# Fitting a nanobody to an actinomycete methyltransferase

The nanobody covers a largely helical patch of its target, a methyltransferase from Actinomycetes (possibly one domain of it). Leucines and an isoleucine lie among polar and charged side chains, bordered by a loop and a strand. All structures and binding outcomes here are computed predictions, not measurements.

Target sequence: MTDGWSWEYDPDERHVVAGLPGEAVIEVERLAGQLAILGRDALDAGRGRLEGGGLRTLDLFGGRGFLTFLVIERLERVFVVRVVWYG

Starting nanobody: EVQLVESGGGLVQPGRSLTLSCAASGFTVSSFAMTWYRQAPGKQRELVAFIFKTRTKYADSVKGRFTISRDNAKNSIYLQMNSLRPEDTALYYCAAFNLSSSGGGEPTEYWGQGTQVTVSS

Predicted structure:
Amino acid sequence: MTDGWSWEYDPDERHVVAGLPGEAVIEVERLAGQLAILGRDALDAGRGRLEGGGLRTLDLFGGRGFLTFLVIERLERVFVVRVVWYG
Amino acid sequence: EVQLVESGGGLVQPGRSLTLSCAASGFTVSSFAMTWYRQAPGKQRELVAFIFKTRTKYADSVKGRFTISRDNAKNSIYLQMNSLRPEDTALYYCAAFNLSSSGGGEPTEYWGQGTQVTVSS
């Protein structure tokens, strides 16, 4: 499905999603999966500043939060680095 | 208001074909990553097919048998399902993922209610 692309939490799941409700984590992981399916096109997904080191943001939870991700093309990998849940 | 409405499901014999449709309103299908998912009773919902821009992807279980397509004039996507098998029996959902740079609190995913496909002799 993803043509060798994968996604992962950075630094790890605990640091990024600890304390979130299970349904919130499900939504995070579904969107991360979609980004991995996009592969290289994930470089254009979400919002981001060009000078911001490549970090990009997608709103989550109907606008009650967001995730921040990094696409590293040479590694064929999407890193989910931050999730914010406002409740 | 965003809506996704699936149609085209039904009862068919193994080896036959069906075409599912998903009509979208409230957004432009060419702007979102459009996906078909399916869920059989007692199983997890699984991705079946994906279309975004010129890119399509398929689950290994349906590759070569199913084709996703998009008609921008009708603001719709389709799933052509050929050589249907009993294991394709499921509730099929159309889903839209807003992976663009726009913000402002809009949902990132939208789901239809699903259309049932039953493949049995």
């Amino acid at each position: 499905m993803t043509d060798g692309w994968s996604w992962e939490y950075d630094p790890d799941e605990r640091h990024v999603v600890a304390g979130l409700p299970g349904e919130a984590v499900i939504e995070v992981e579904r969107l991360a999966g979609q980004l991995a399916i996009l592969g290289r096109d994930a470089l254009d997904a979400g919002r981001g500043r060009l000078e911001g080191g490549g970090l990009r943001t997608l709103d989550l939870f109907g606008g009650r939060g967001f995730l921040t991700f990094l696409v590293i093309e040479r590694l064929e990998r999407v890193f989910v680095v931050r999730v914010v849940w406002y409740g | 208001e965003v809506q996704l409405v699936e149609s085209g499901g039904g009862l068919v014999q193994p080896g036959r074909s069906l075409t599912l449709s998903c009509a979208a309103s409230g957004f432009t299908v060419s702007s979102f990553a459009m996906t078909w998912y399916r869920q059989a009773p007692g199983k997890q919902r699984e991705l079946v097919a994906f279309i975004f821009k010129t890119r399509t992807k398929y689950a290994d279980s349906v590759k070569g048998r199913f084709t996703i397509s998009r008609d921008n004039a009708k603001n719709s996507i389709y799933l052509q399902m050929n050589s249907l098998r009993p294991e394709d029996t499921a509730l099929y959902y159309c889903a839209a993922f807003n992976l663009s740079s726009s913000g402002g609190g809009e949902p990132t995913e939208y789901w239809g209610q699903g259309t049932q496909v039953t493949v049995s002799s």

Numbering runs sequentially along each chain, not by an antibody scheme. Each mutant is made from, and compared with, the current lead, initially the starting nanobody.

## CDR2 and CDR3 along the helix and strand

Problem: Is predicted binding impaired by swapping the binder's Phe52 to Val?

Solution: Yes, it is predicted to be impaired. In CDR2, Phe52 rests against target Leu38. Valine is also hydrophobic but may be too short to replace the ring. The mutant cannot be placed reliably on the target, so its contacts are unknown.

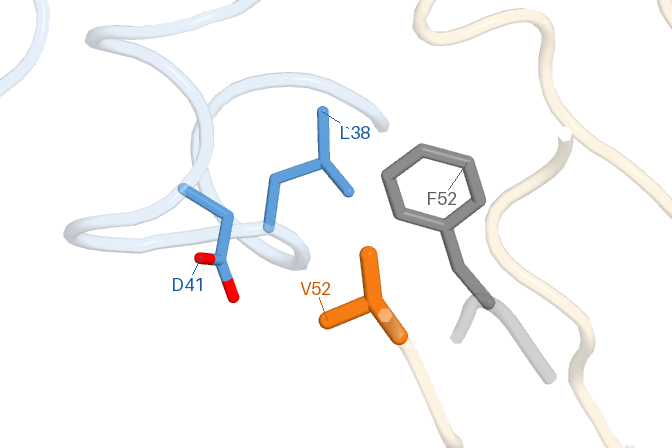
Phe52 to Val near target Leu38 and Asp41, with the old side chain gray, the new one orange and target residues blue. Each close-up shows one of several predicted models, with close polar atoms joined by dashes; only those that persist from model to model count as bonds in the text.

Problem: Predict the consequence of Gly105 to Lys for target engagement.

Solution: Much weaker engagement is expected. Gly105, in CDR3, hydrogen-bonds through its backbone to Asp59 on the target's strand. No dependable pose emerges with lysine, which may crowd the site or resist a backbone shape that glycine adopts easily.

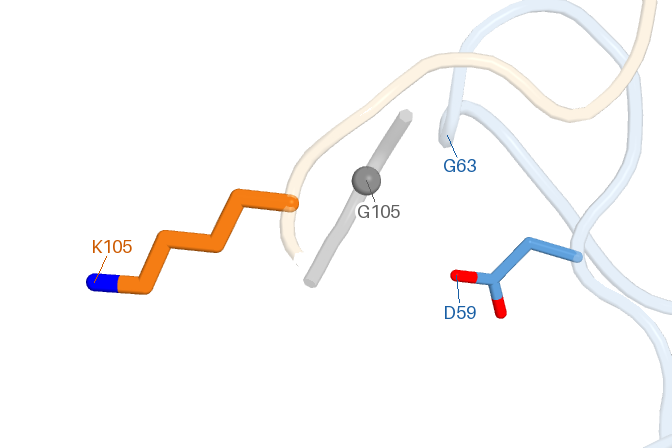
Gly105 to Lys, laid onto the earlier design's pose, beside target Asp59 and Gly63.

Problem: Is modelled complex formation favoured or disfavoured by Thr108 to Arg?

Solution: Disfavoured, the model predicts. Thr108 in CDR3 touches target Leu31 and Asp59 and hydrogen-bonds to the Asp59 backbone. Arginine could in principle pair with that aspartate, but perhaps it is too long for this spot. The mutant's placement is uncertain.

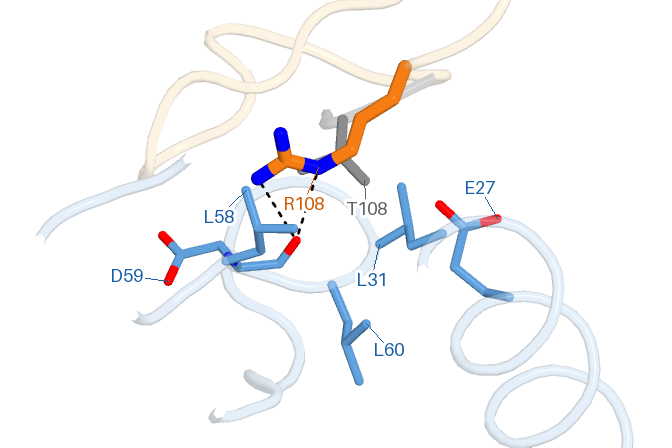
Thr108 to Arg among target Glu27, Leu31, Leu58, Asp59 and Leu60.

Problem: Could Phe97 to Met give the binder a tighter predicted hold?

Solution: No, the predicted hold is far looser. Phe97 in CDR3 lies across Arg30, Leu31 and Gln34 of the target helix. Methionine yields no trustworthy pose, suggesting that a flexible hydrophobic chain is a poor substitute for the flat ring.

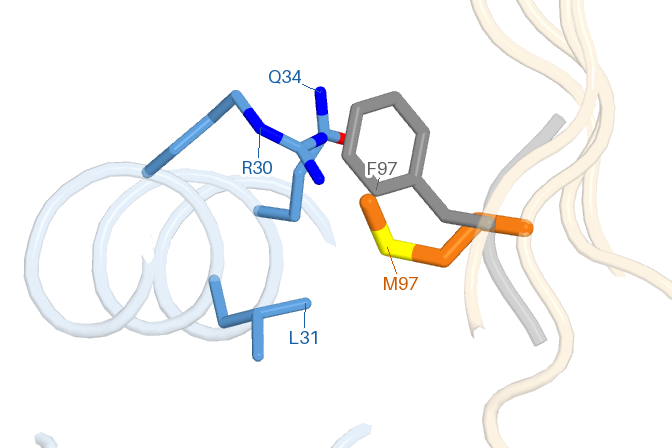
Phe97 to Met beside target Arg30, Leu31 and Gln34.

Problem: Does Phe50 to Met make the modelled binder stickier?

Solution: No, it is computed to be less sticky. Phe50 in CDR2 covers target Gln34, Ile37 and Leu38. A broad ring plausibly shields this mostly hydrophobic patch better than methionine does, though the mutant's pose is too uncertain to confirm that.

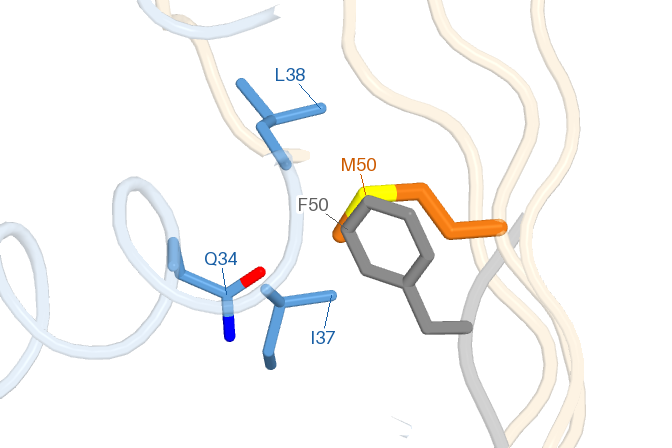
Phe50 to Met beside target Gln34, Ile37 and Leu38.

Problem: If the Phe97 to Thr mutant were made, would it be expected to lose grip?

Solution: Yes, its predicted grip loosens. The ring's packing against target Arg30, Leu31 and Gln34 gives way to hydrogen bonds with Arg30 and Gln34, and binder Tyr37 gains a bond to Arg30. These may partly repay the lost packing, which would explain why threonine costs less than methionine.

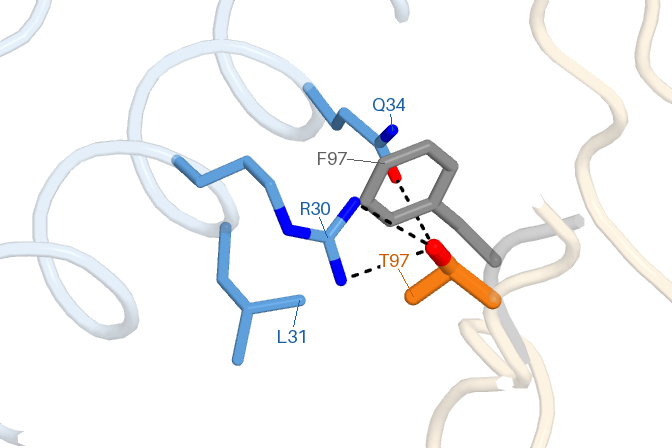
Phe97 to Thr beside target Arg30, Leu31 and Gln34.

Problem: Is predicted binding impaired by Gly105 to Gln?

Solution: Yes, severely in the model. Glycine offers its backbone to target Asp59, whereas the glutamine mutant finds no convincing pose. Since neutral glutamine fares as badly as lysine, the likelier obstacle is bulk or backbone geometry rather than charge.

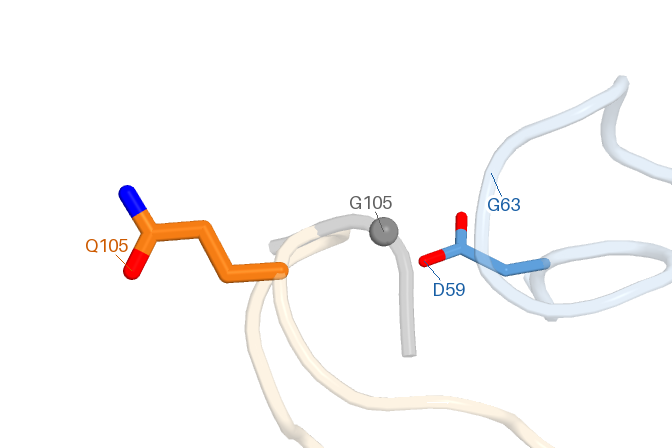
Gly105 to Gln, laid onto the earlier design's pose, beside target Asp59 and Gly63.

## CDR1 and CDR2 at the helix and amino terminus

Problem: Predict the consequence of Ala33 to Ser for target engagement.

Solution: Stronger engagement is expected, and this mutant becomes the current lead. Ala33 in CDR1 only grazes target Gln34, while serine's hydroxyl hydrogen-bonds to it, apparently supplying a polar partner with little added bulk. Binder Tyr37 also gains contact with target Arg30, and binder Lys57 bonds to the backbone of target Ile37.

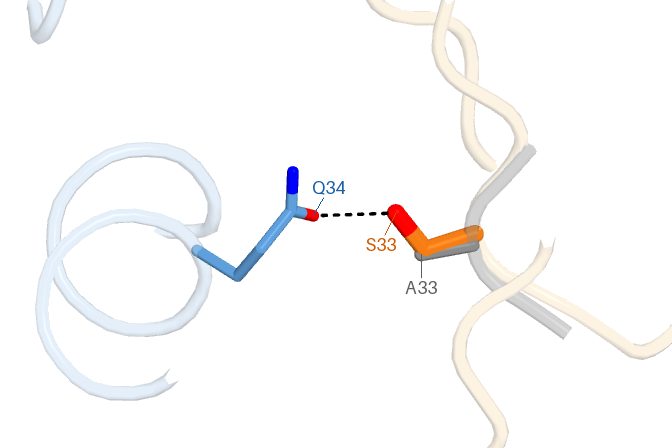
Ala33 to Ser beside target Gln34.

Problem: Is modelled complex formation favoured or disfavoured by Phe52 to Gly?

Solution: Neither; predicted formation is about the same, and the swap is not kept. In the current lead the ring contacts target Leu38 and Asp41, but glycine merely brushes Asp41. The binder shifts, letting the backbones of its Lys53 and Thr54, and the Thr54 side chain, hydrogen-bond to Asp41. Meanwhile binder Ser33 and Thr35 lose their bonds to target Gln34, and binder Tyr37 stops packing against target Arg30. Gains and losses seem to cancel.

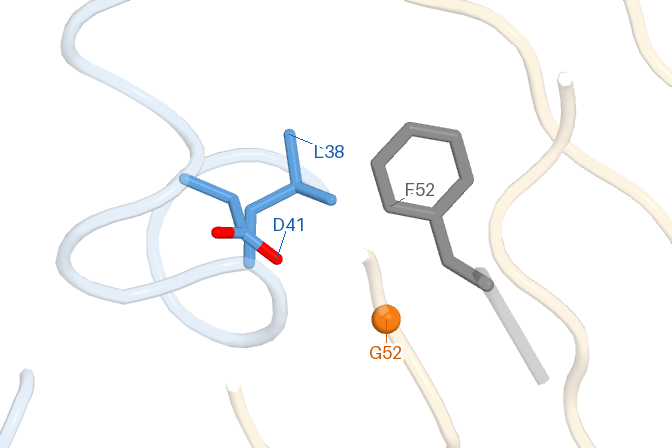
Phe52 to Gly near target Leu38 and Asp41.

Problem: Could Ala59 to Leu give the binder a tighter predicted hold?

Solution: No, the computed hold stays similar. Ala59 in CDR2 hardly reaches target Met1, while leucine settles against it. Chain ends are often mobile, so this contact may be worth little.

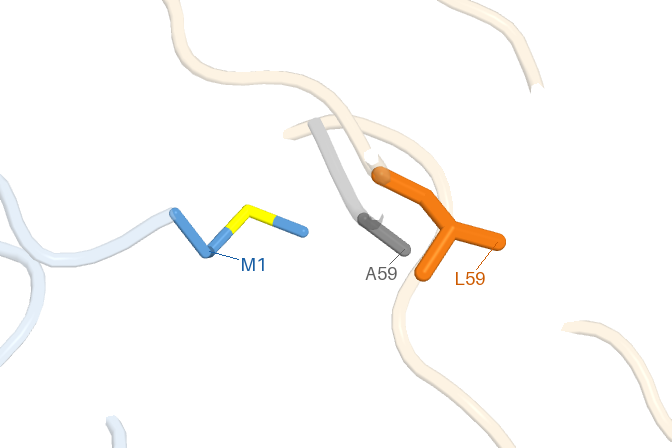
Ala59 to Leu beside target Met1.

Problem: Does Ala59 to Val make the modelled binder stickier?

Solution: No, it is predicted to be about equally sticky. Valine, like alanine, only skims target Met1, although binder Leu99 gains contact with target Leu58. The position seems tolerant of aliphatic side chains, and alanine stays.

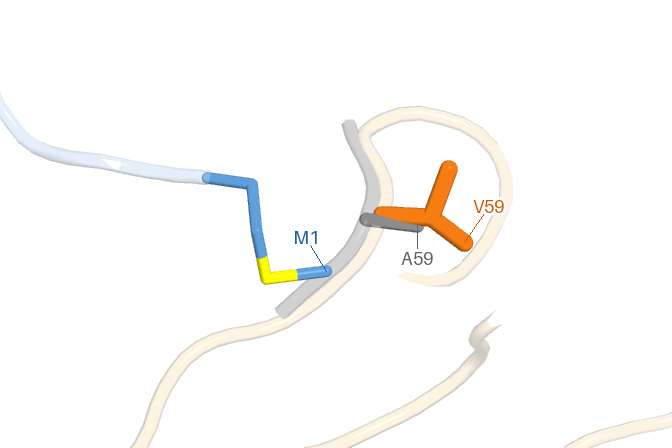
Ala59 to Val beside target Met1.

## CDR3 at the target loop

Problem: If the Gly103 to Tyr mutant were made, would it be expected to lose grip?

Solution: No, its predicted grip is about the same, and glycine stays. Gly103 has only glancing contact with target Arg47 and Asp59, and tyrosine makes no lasting contact. The ring probably faces solvent.

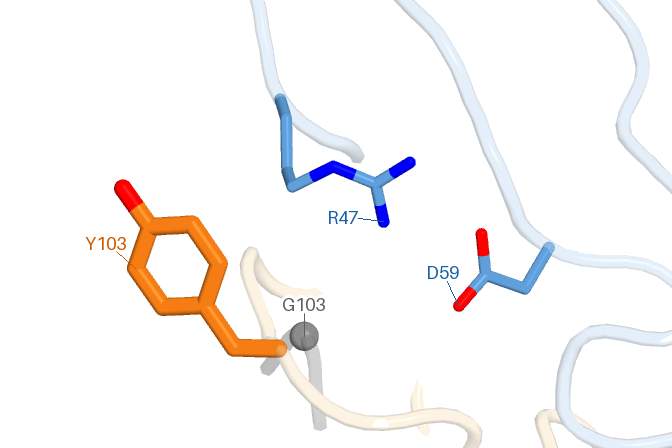
Gly103 to Tyr near target Arg47 and Asp59.

Problem: Is predicted binding impaired by Leu99 to Ser?

Solution: Yes, computed binding weakens. The main-chain hydrogen bond to target Gly46 survives, but serine touches target Ala45 in place of Leu38. Binder Phe97 trades target Arg30 for Leu31 and Leu38, and binder Ser33 loses its bond to target Gln34. Leucine's hydrophobic bulk thus appears to matter beyond the backbone pairing.

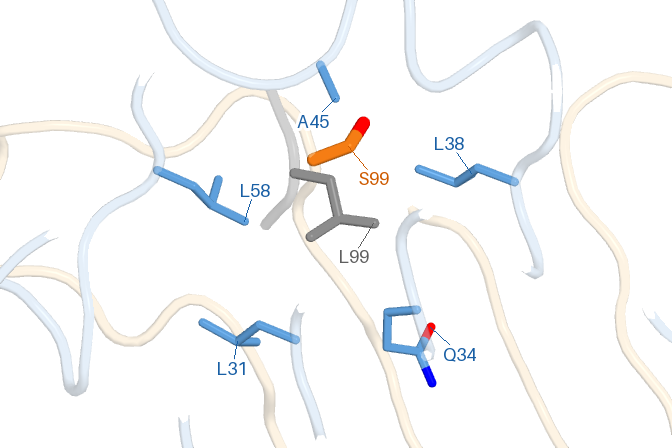
Leu99 to Ser among target Leu31, Gln34, Leu38, Ala45 and Leu58.

Problem: Predict the consequence of Ser100 to Tyr for target engagement.

Solution: Engagement is predicted to strengthen, so Tyr100 joins Ser33 in the current lead. Serine scarcely meets target Gly46 and Leu58. Tyrosine lies against target Leu38, Asp44 and Ala45 and hydrogen-bonds to the Asp41 backbone, while binder Leu99 gains contact with target Leu58. A ring tipped with a hydroxyl seems well suited to this partly hydrophobic, partly polar surface.

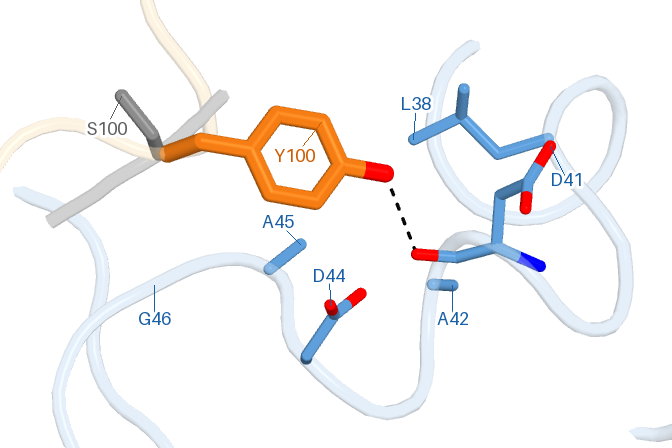
Ser100 to Tyr among target Leu38, Asp41, Asp44 and Ala45.

## The Asp41 region and the interface rim

Problem: With Tyr100 present, is modelled complex formation favoured or disfavoured by Phe52 to Gly?

Solution: Favoured, by prediction, and Gly52 enters the current lead. Again the ring's contacts with target Leu38 and Asp41 dwindle to a light touch on Asp41, and the binder shifts. The backbones of its Lys53 and Thr54 bond to Asp41, and Lys53 moves its salt bridge from Asp41 to target Asp44. Binder Arg55 loses its bridge to Asp41, and binder Thr35 its bond to target Gln34.

Why is the same swap neutral earlier? Tyr100 now also covers Leu38 and Asp41, so it may take over the ring's job while glycine lets CDR2 approach. A swap's value can depend on its neighbours.

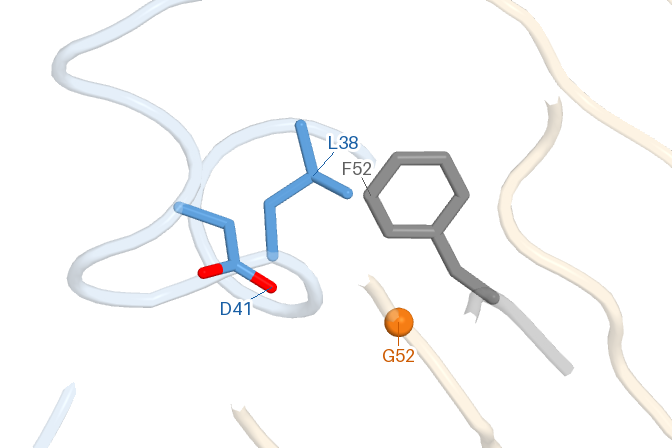
Phe52 to Gly beside target Leu38 and Asp41.

Problem: Could Ser31 to Lys give the binder a tighter predicted hold?

Solution: No, the modelled hold stays similar, and serine remains. Neither residue at this CDR1 position keeps in touch with the target, so the added charge presumably lacks a partner. A salt bridge appears between binder Lys57 and target Asp3 without evident benefit.

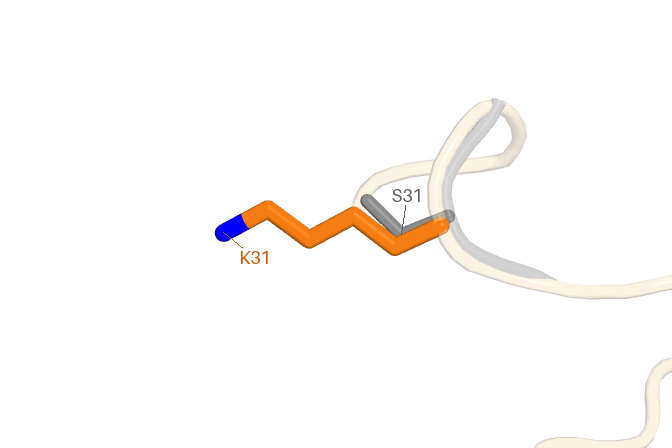
Ser31 to Lys, with no target residue close enough to draw.

Problem: Does Thr108 to Val make the modelled binder stickier?

Solution: No, predicted stickiness is about equal, and threonine remains. In the current lead Thr108 no longer makes its original contacts, and valine makes no stable ones either. Exchanging a hydroxyl for a methyl group here probably gives up little.

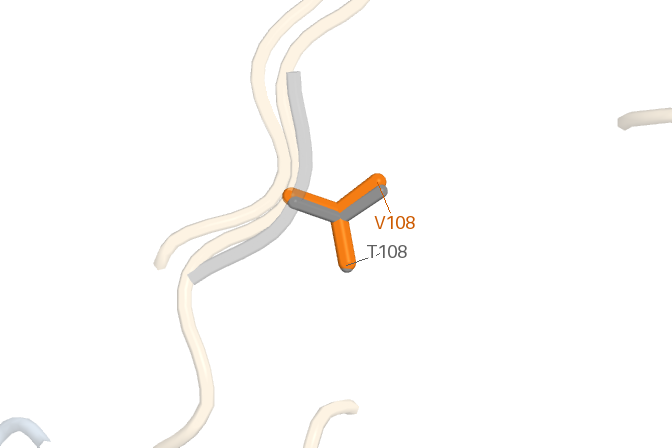
Thr108 to Val, with no target residue close enough to draw.

Problem: If the Thr56 to Ala mutant were made, would it be expected to lose grip?

Solution: Yes, its predicted grip loosens greatly, and the swap is dropped. Neither residue at this CDR2 position steadily touches the target, so direct contacts do not explain the result. Elsewhere, binder Ser101 loses its hydrogen bonds and packing with target Asp44, and binder Arg55 nears the like-charged target Arg40, although binder Lys57 gains packing and a salt bridge with target Asp3. Threonine may support the shape of CDR2 and thereby the seating of the whole binder.

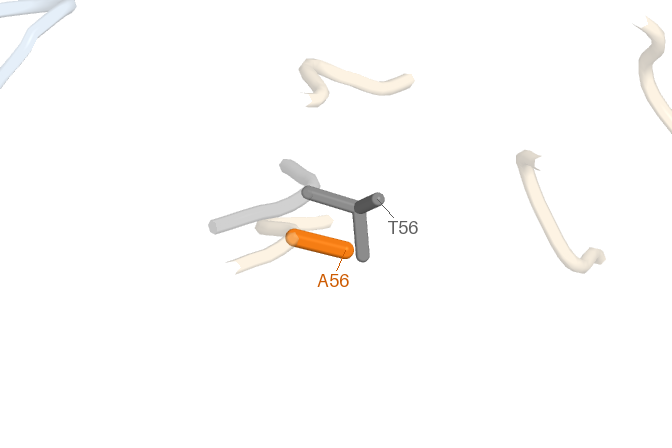
Thr56 to Ala, with no target residue close enough to draw.

## The whole interface

The best design carries Ala33 to Ser, Phe52 to Gly and Ser100 to Tyr. It is predicted to bind far better than the start, and its interface is modelled with confidence.

Final nanobody: EVQLVESGGGLVQPGRSLTLSCAASGFTVSSFSMTWYRQAPGKQRELVAFIGKTRTKYADSVKGRFTISRDNAKNSIYLQMNSLRPEDTALYYCAAFNLYSSGGGEPTEYWGQGTQVTVSS

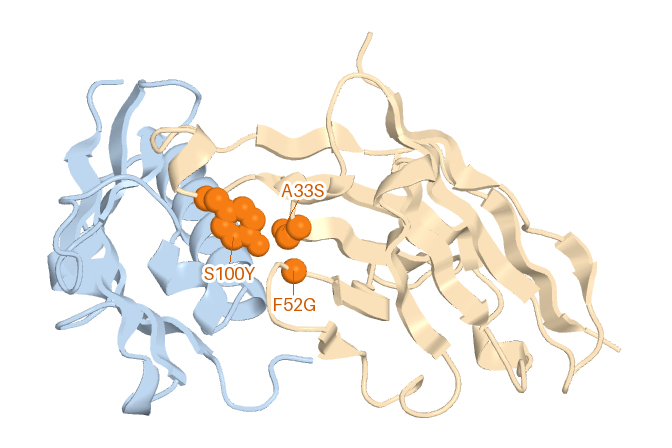
The final complex, with the target pale blue, the binder pale orange and side chains that differ from the start as orange spheres.

Along the target helix, the predictions favour aromatic and hydrophobic cover: binder Phe50 on target Ile37 and Leu38, Phe97 on target Gln34, Leu99 on target Gln34 and Leu35, and Tyr100 on target Leu38 and Asp41. Serine is favoured at binder position 33 when introduced, although its bond to Gln34 is not among the final contacts. Binder Tyr37 does bond to that glutamine.

Around this core, they favour close backbone approaches and complementary charges. With Tyr100 present, glycine at binder position 52 appears to let Lys53 and Thr54 bond to target Asp41. Binder Leu99, Ser101 and Gly105 pair their backbones with target Gly46, Asp44 and Asp59, respectively. Salt bridges join binder Lys53 to target Asp44 and binder Glu109 to target Arg30.

In the binder, the predictions argue against methionine at 50 or 97, small polar residues at 97 or 99, valine at 52, long side chains at 105 and arginine at 108. The swaps tried at 31, 59 and 103 offer little. They also favour keeping Thr56, even though it has no lasting contact with the target.